The target is an HPt domain-containing protein from Planctomycetota.

Target sequence: MEFNINPNHQQQPTNRLVSTYSGDPEIHDLVVEFVREMPHRVRLANEAFMRGDRLRLQFWAHQMHGGAGGYGFLEISKKAAILEKTISTNQPLENIFQALLVVTNLCERASAN

Starting antibody Fv, with each chain numbered sequentially: VH: QVQLVQSGAEVKKPGSSVKVSCKASGGLSSIPLLSWVRQAPGQGLEWMGWIIVTVGTANYAQKFQGRVIITADESSNTAYMELNSLKSEDTAVYYCAKIEVLVLDSDDYSALIVFQIWGQGTMVTVSS VL: DIVLTQTPLSLPVSLGDQASISCRSSQSLENSDGYSYLHWYLQKPGQSPKLLIYKASDRASGVPDRFSGSGSGTDFTLKISRVEAEDLGVYFCSQSKNVFKLTFGAGTKLELK

The two are predicted to dock like this:
Amino acid sequence: MEFNINPNHQQQPTNRLVSTYSGDPEIHDLVVEFVREMPHRVRLANEAFMRGDRLRLQFWAHQMHGGAGGYGFLEISKKAAILEKTISTNQPLENIFQALLVVTNLCERASAN
Amino acid sequence: QVQLVQSGAEVKKPGSSVKVSCKASGGLSSIPLLSWVRQAPGQGLEWMGWIIVTVGTANYAQKFQGRVIITADESSNTAYMELNSLKSEDTAVYYCAKIEVLVLDSDDYSALIVFQIWGQGTMVTVSS
Amino acid sequence: DIVLTQTPLSLPVSLGDQASISCRSSQSLENSDGYSYLHWYLQKPGQSPKLLIYKASDRASGVPDRFSGSGSGTDFTLKISRVEAEDLGVYFCSQSKNVFKLTFGAGTKLELK
Repeated sequence: MEFNINPNHQQQPTNRLVSTYSGDPEIHDLVVEFVREMPHRVRLANEAFMRGDRLRLQFWAHQMHGGAGGYGFLEISKKAAILEKTISTNQPLENIFQALLVVTNLCERASAN
Repeated sequence: QVQLVQSGAEVKKPGSSVKVSCKASGGLSSIPLLSWVRQAPGQGLEWMGWIIVTVGTANYAQKFQGRVIITADESSNTAYMELNSLKSEDTAVYYCAKIEVLVLDSDDYSALIVFQIWGQGTMVTVSS
Repeated sequence: DIVLTQTPLSLPVSLGDQASISCRSSQSLENSDGYSYLHWYLQKPGQSPKLLIYKASDRASGVPDRFSGSGSGTDFTLKISRVEAEDLGVYFCSQSKNVFKLTFGAGTKLELK
């Protein structure tokens, strides 16, 4: 018997989160650059969390919330807003980290194509 | 598909250290969280800690705090677990495992973490 | 720490039997999303553990429907409606409610009479 850890195919680890602007030639290069910078963004968010720098993480979440939608990543924008809220309402660290994991998972799956 | 391949079995004397490696065939940078879990003979599973691979910062179970060091080397796609001041009760199979983050279809912070992919295990025997 | 208590520790069965394994948590595993963050793993003889059930009741991909998980909060049950030879091994419950302090139950060995 072989088990697969992706019981919901929408959540498979290899699934790309494709920008809603993947077919728009006028902004495609901007989306490519936004996606190229994602590893750096994820690193900064994780660093802020592990150092206990709540204000830096909250600012990071705020910037993603305000900006990701414009590059065609509305889901990232929505989950960043949730992360921002968990920090601003002083939720337990495990809840903040769970919200961070949601955002960074989406960021790592982001794709321009 | 990520595969985790661990270093071979080791026999150690009490008071010494062991460093077990875990190589990610699909690339270590694609693993956000990697964990170490051990299992003494005939016993259950015991979580030792996890590492955020991209930052290199680890979180340790209290029992192992001060004796365990978990690291990641992205250039070689290899993570490590070093256990110091070995005792006979440290005799166990040591597993590395990828922690999978499953984003649920909730409008909340719904991140489910599970141990998705396990290495084959490394037997460490501590005897005089 | 969240302690998970499994009963029984050993469960002798005949093939075709129904099996029932209990996991009790010292604290509620319910997250703010209303789900219980309790998972089941099967470790077959000589193998690494494999994910069987997540979020108390969801089967991992490829897991047969004879496996079912139930329960919420602190009390959870794994049932096998008709035990087959490949189901033999040790079953562990695990919690990820506290993402910083992951814990396992002691295991339940499912074995032939």

All structures and effects on binding described here are computed predictions, not laboratory measurements.

The first trial puts phenylalanine in place of heavy-chain Ile52, which packs against the target's Asn46, Met50 and Phe97 from CDR-H2, and asparagine in place of light-chain Ser61, which grazes the target's N-terminal stretch. The predicted effect is neutral, so the starting design remains the current lead. The phenylalanine keeps the same partners and the asparagine rests against target Asn4, suggesting that position 52 has room for a larger hydrophobic side chain.

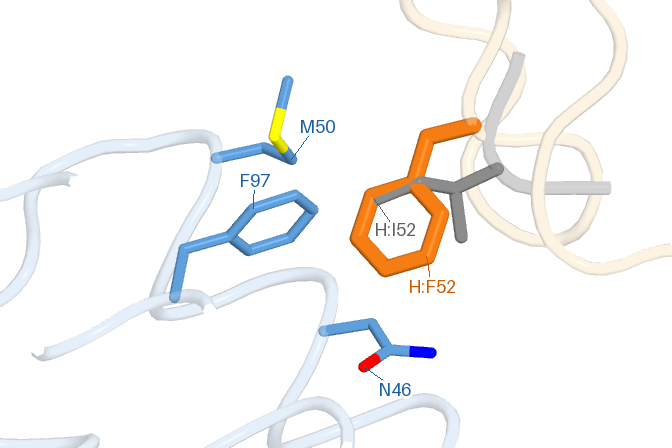
Phenylalanine in place of heavy-chain Ile52 beside target Asn46, Met50 and Phe97, with the old side chain gray, the new one orange and target residues blue. These views use one predicted model apiece and draw its polar contacts as dashes; some don't hold up in repeat predictions, and the text doesn't count them.

Next comes lysine in place of heavy-chain Tyr109. This CDR-H3 tyrosine lies against the target's Ile82, Thr86, Asn95, Gln98 and Ala99 and hydrogen-bonds to Asn95. The predicted effect is negative. Lysine gives up those contacts and only brushes target Lys79, probably because a flexible, charged chain cannot cover the surface that a flat ring does.

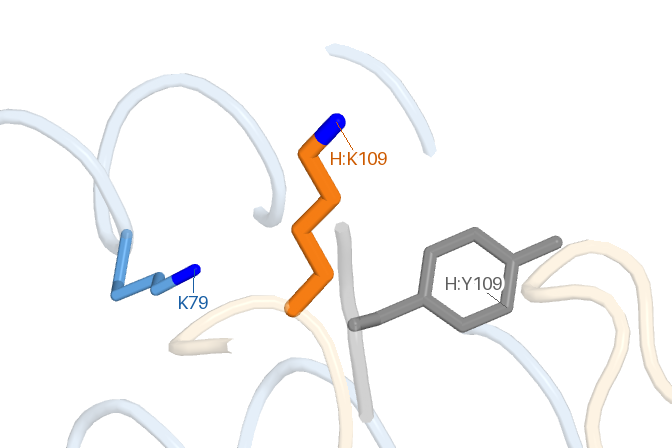
Lysine in place of heavy-chain Tyr109 near target Lys79, with the old binder overlaid on the new pose.

The third trial pairs lysine in place of heavy-chain Thr54 with tyrosine in place of heavy-chain Asp107. The threonine sits loosely by the target's Arg43 and Asn46, the aspartate by its Lys79 and Ile82. Together the edits have a negative predicted effect. Neither new residue finds a firm partner, and heavy-chain Ile52 loses target Phe97. Adding positive charge near an arginine and removing negative charge near a lysine could each be costly.

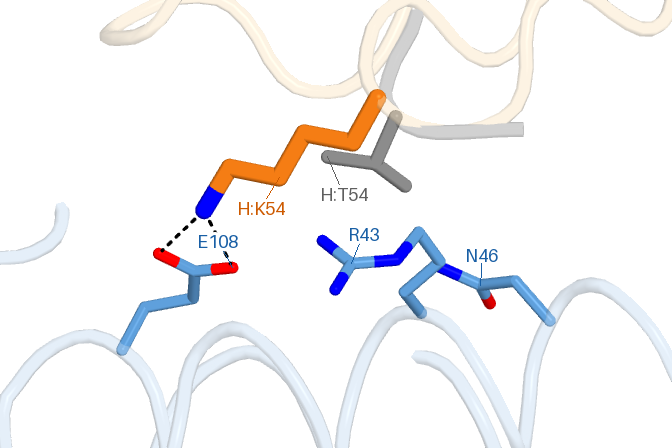
Lysine in place of heavy-chain Thr54, with target Arg43, Asn46 and Glu108.

Valine in place of heavy-chain Ile52 then shortens, by one carbon, the side chain that meets the target's Asn46, Met50 and Phe97. The predicted effect is strongly negative. The antibody adopts a different pose, with the valine against target Gln98 and Leu101. Since phenylalanine was tolerated, the original pose may need at least the reach of isoleucine here.

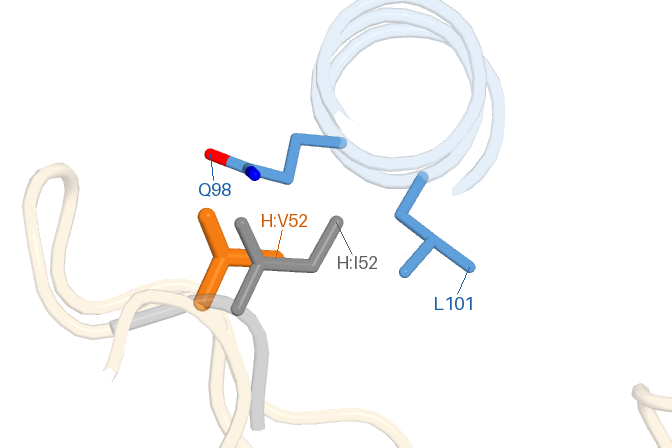
Valine in place of heavy-chain Ile52 by target Gln98 and Leu101, with the old binder overlaid on the new pose.

The fifth trial combines arginine in place of heavy-chain Thr57, a CDR-H2 residue resting on target Met50, with isoleucine in place of heavy-chain Val103, a CDR-H3 residue against target Val102 and Asn105. The predicted effect is positive, and this design becomes the current lead. Both positions keep their partners, while the isoleucine also reaches target Leu106 and heavy-chain Val55 gains target Arg43. Later models of this lineage show the arginine in a salt bridge with target Glu47. Fuller hydrophobic packing and charge pairing may both help, but neither edit is tested alone.

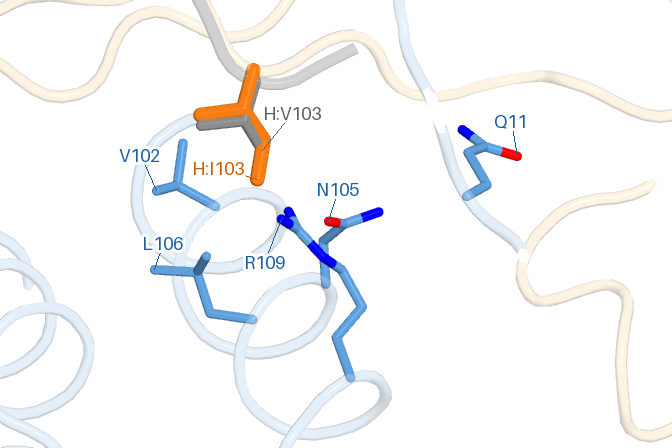
Isoleucine in place of heavy-chain Val103, with target Gln11, Val102, Asn105, Leu106 and Arg109.

In CDR-L3, the next edit is aspartate in place of light-chain Asn98, which has only glancing contact with target Glu94. The predicted effect is negligible, and the current lead stands. The aspartate brings a like charge close to the glutamate, a repulsion that water may screen at so loose a contact.

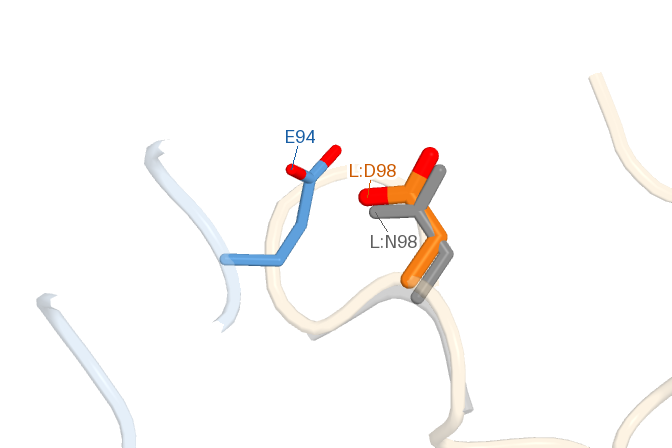
Aspartate in place of light-chain Asn98 next to target Glu94.

The seventh trial tries isoleucine in place of heavy-chain Ala58, a CDR-H2 residue that skims target Met50. Here the predicted effect is negative. The isoleucine makes no more contact with Met50 than the alanine did, so the interface offers no explanation for the loss.

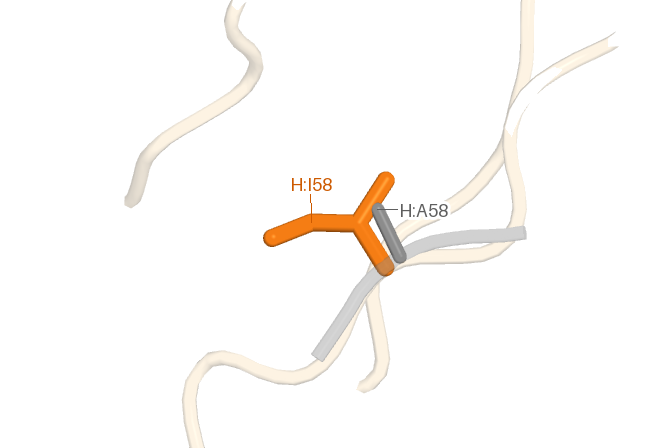
Isoleucine in place of heavy-chain Ala58, with no target residue near enough to be drawn.

Phenylalanine in place of light-chain Ala60 follows, at a CDR-L2 position lightly touching the target's Asn4 and Pro7. The predicted effect is neutral, and the edit is not kept. The ring finds no lasting contact, which suggests that this edge of the interface offers it no pocket.

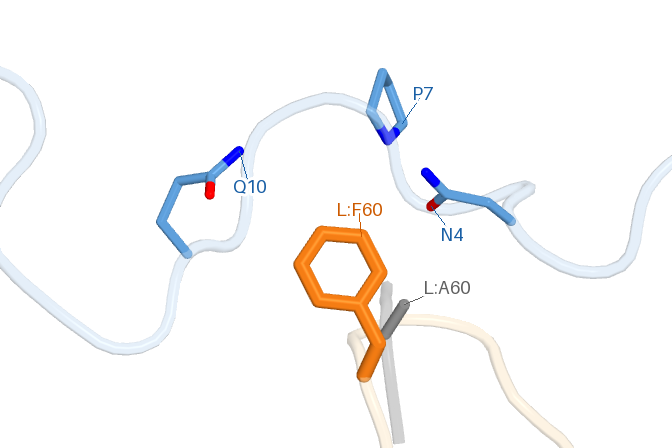
Phenylalanine in place of light-chain Ala60, with target Asn4, Pro7 and Gln10.

The ninth trial places threonine at heavy-chain Val101 and histidine in place of heavy-chain Tyr109. The valine packs on target Leu101, while the tyrosine spans the target surface from Ile82 to Ala99, here hydrogen-bonding to Gln91 as well as Asn95. The pair has a strongly negative predicted effect. Threonine still meets Leu101, but histidine retains only Ile82 and loses the hydrogen bonds. The smaller ring is a likely cause, although a polar group beside the leucine may also contribute.

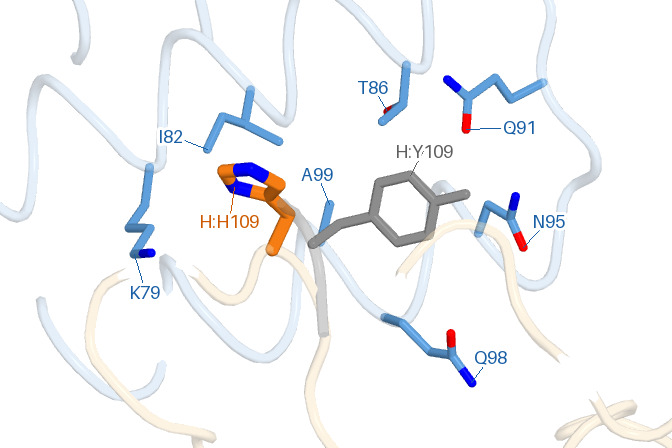
Histidine in place of heavy-chain Tyr109, with target Lys79, Ile82, Thr86, Gln91, Asn95, Gln98 and Ala99.

In CDR-L1, arginine is tried in place of light-chain Tyr37, which just reaches target Gln98. The predicted effect is neutral, leaving the current lead unchanged. Arginine forms a hydrogen bond to Gln98, but such a bond may do little more than replace those both groups make with water.

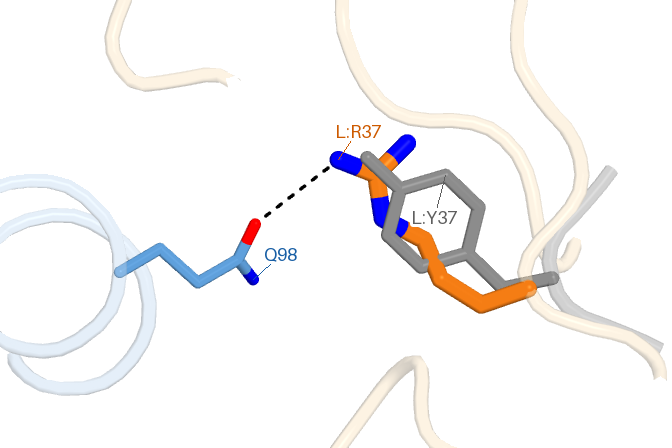
Arginine in place of light-chain Tyr37 beside target Gln98.

The eleventh trial puts leucine in place of light-chain Phe100, the CDR-L3 residue lodged against the target's Phe49, Leu93, Glu94 and Phe97. The predicted effect is positive, and the leucine is carried forward in the current lead. It keeps all these partners. Elsewhere, heavy-chain Trp50 packs on target Met50, and both light-chain Tyr37 and the backbone of heavy-chain Tyr109 gain hydrogen bonds to target Gln98. A smaller, more adaptable hydrophobic side chain may let the neighboring loops settle closer.

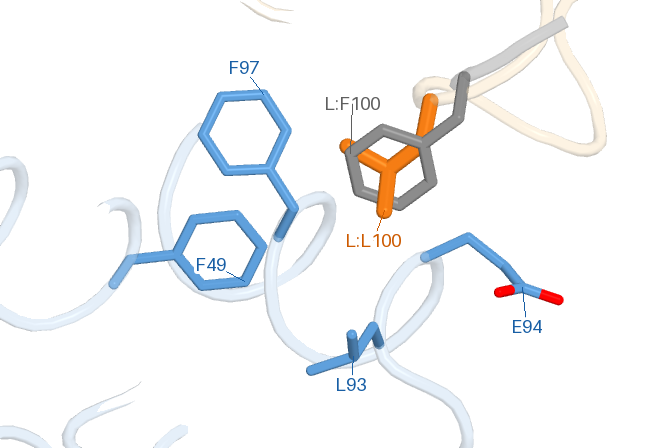
Leucine in place of light-chain Phe100 among target Phe49, Leu93, Glu94 and Phe97.

Asparagine in place of heavy-chain Ile31 is then combined with aspartate in place of heavy-chain Tyr109. The isoleucine, in CDR-H1, has no stable target contact, whereas the tyrosine has its broad packing and hydrogen bonds to the target's Gln91, Asn95 and Gln98. The predicted effect is strongly negative. Asn31 stays unengaged, Asp109 holds only target Ile82, and the pose shifts, costing CDR-H2 contacts with target Arg43, Glu47 and Phe97. Loss of the tyrosine is the likelier cause, consistent with its other replacements.

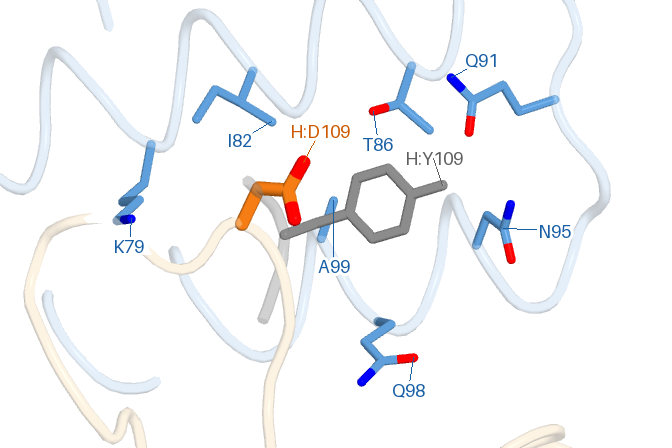
Aspartate in place of heavy-chain Tyr109, with target Lys79, Ile82, Thr86, Gln91, Asn95, Gln98 and Ala99.

The thirteenth trial sets threonine in place of light-chain Leu100, which packs against the target's Phe49, Leu93, Glu94 and Phe97. Its predicted effect is negative. Threonine reaches only Phe97, and the hydrogen bonds to target Gln98 that arrived with leucine disappear. It is probably too short and polar for this largely hydrophobic patch, which leucine seems to fit better than either alternative.

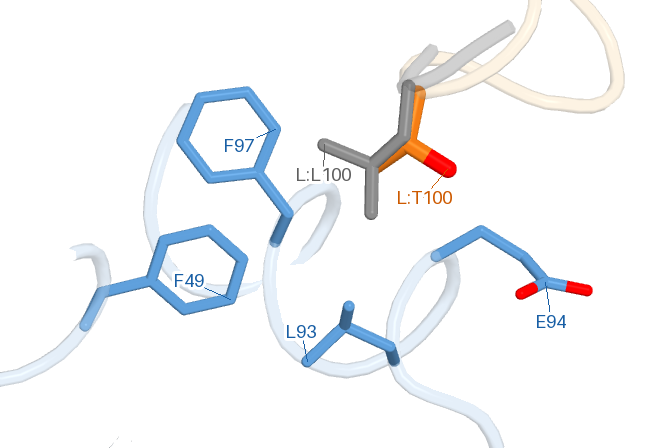
Threonine in place of light-chain Leu100, with target Phe49, Leu93, Glu94 and Phe97.

Asparagine in place of the unengaged heavy-chain Ile31 returns, now with serine in place of heavy-chain Thr54, which grazes target Arg43. The predicted effect is neutral, and neither edit is retained. The serine remains marginal, while the asparagine packs on target Val42 and hydrogen-bonds to target Asn46 and Glu108. These gains may be offset by the loss of the backbone bond from heavy-chain Tyr109 to target Gln98. The tolerance of Asn31 here further implicates Asp109 in the twelfth trial.

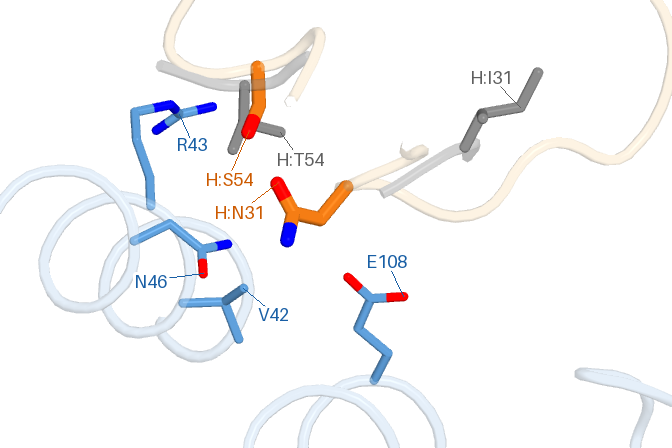
Asparagine in place of heavy-chain Ile31 and serine in place of heavy-chain Thr54 near target Val42, Arg43, Asn46 and Glu108, with the old binder overlaid on the new pose.

The fifteenth trial joins glycine in place of heavy-chain Val101, which lies against target Leu101, with tyrosine in place of light-chain Asn31, now only faintly touching target Gln98. The predicted effect is strongly negative. The tyrosine packs on Gln98, but the glycine loses steady contact and the pose shifts, separating heavy-chain Ile103 from target Val102 and Ser106 of the same chain from target Lys79. Glycine may loosen CDR-H3, or the added ring may displace the antibody.

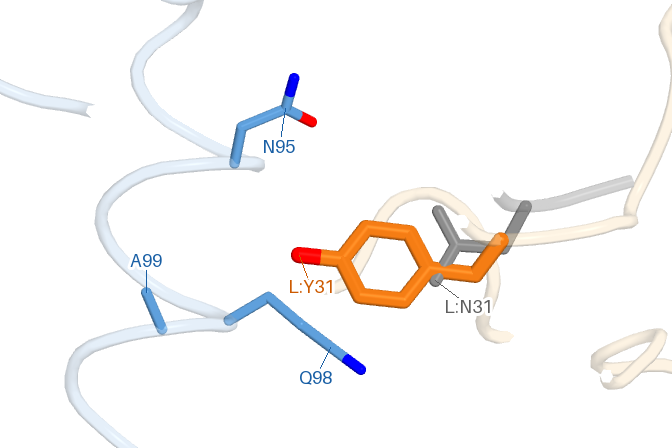
Tyrosine in place of light-chain Asn31, with target Asn95, Gln98 and Ala99.

Tyrosine in place of heavy-chain Trp50 is next tested with asparagine in place of light-chain Tyr37. The tryptophan covers the target's Met50 and Phe97, and Tyr37 hydrogen-bonds to its Gln98. For this pair the predicted effect is strongly negative. Tyr50 keeps only Phe97, Asn37 falls short of bonding to Gln98, and heavy-chain Arg57 loses its salt bridge with target Glu47. Both replacements are smaller and plausibly leave gaps, though their shares cannot be separated.

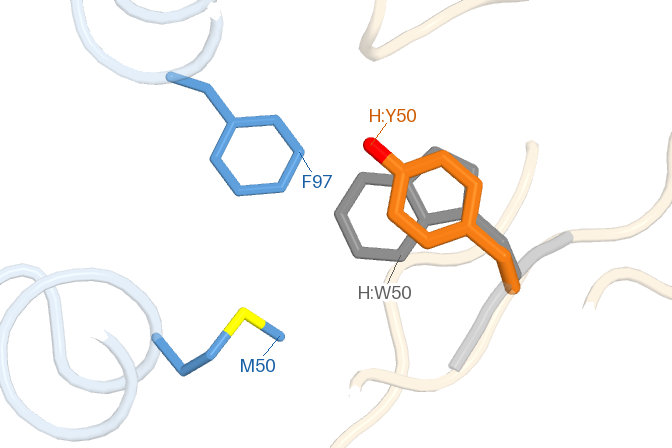
Tyrosine in place of heavy-chain Trp50, with target Met50 and Phe97.

The best design overall comes from the eleventh trial, carrying heavy-chain Arg57 and Ile103 and light-chain Leu100. Relative to the start, the predicted effect is strongly positive, and the interface is modelled with confidence.

Final sequence: VH: QVQLVQSGAEVKKPGSSVKVSCKASGGLSSIPLLSWVRQAPGQGLEWMGWIIVTVGRANYAQKFQGRVIITADESSNTAYMELNSLKSEDTAVYYCAKIEVLILDSDDYSALIVFQIWGQGTMVTVSS VL: DIVLTQTPLSLPVSLGDQASISCRSSQSLENSDGYSYLHWYLQKPGQSPKLLIYKASDRASGVPDRFSGSGSGTDFTLKISRVEAEDLGVYFCSQSKNVLKLTFGAGTKLELK

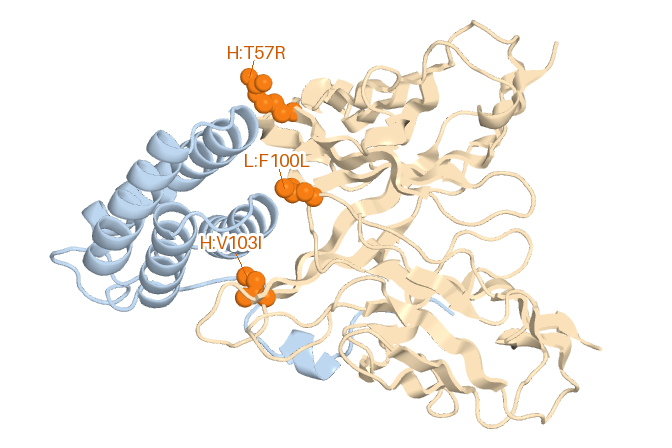
The whole final complex, with the target pale blue, the binder pale orange and side chains that differ from the start as orange spheres.

The predictions favor a binder that covers the target's hydrophobic surface around Phe49, Met50, Leu93 and Phe97 with well-fitted side chains: tryptophan at heavy-chain 50, a hydrophobic residue at least as large as isoleucine at heavy-chain 52, and leucine at light-chain 100. In CDR-H3 they favor Tyr109, whose ring and hydrogen bonds engage the target from Ile82 to Ala99, with Val101 and Ile103 against the helix bearing target Leu101, Val102 and Leu106. Heavy-chain Arg57 complements target Glu47, and a long hydrogen-bonding side chain at light-chain 37 suits target Gln98, although the evidence for these and for heavy-chain 50, 101 and 103 rests largely on paired edits. The predictions disfavor shortening the central hydrophobic residues to the point of losing contact, making them polar, or replacing Tyr109, and they show no reward for extra bulk or charge at the loosely touching rim.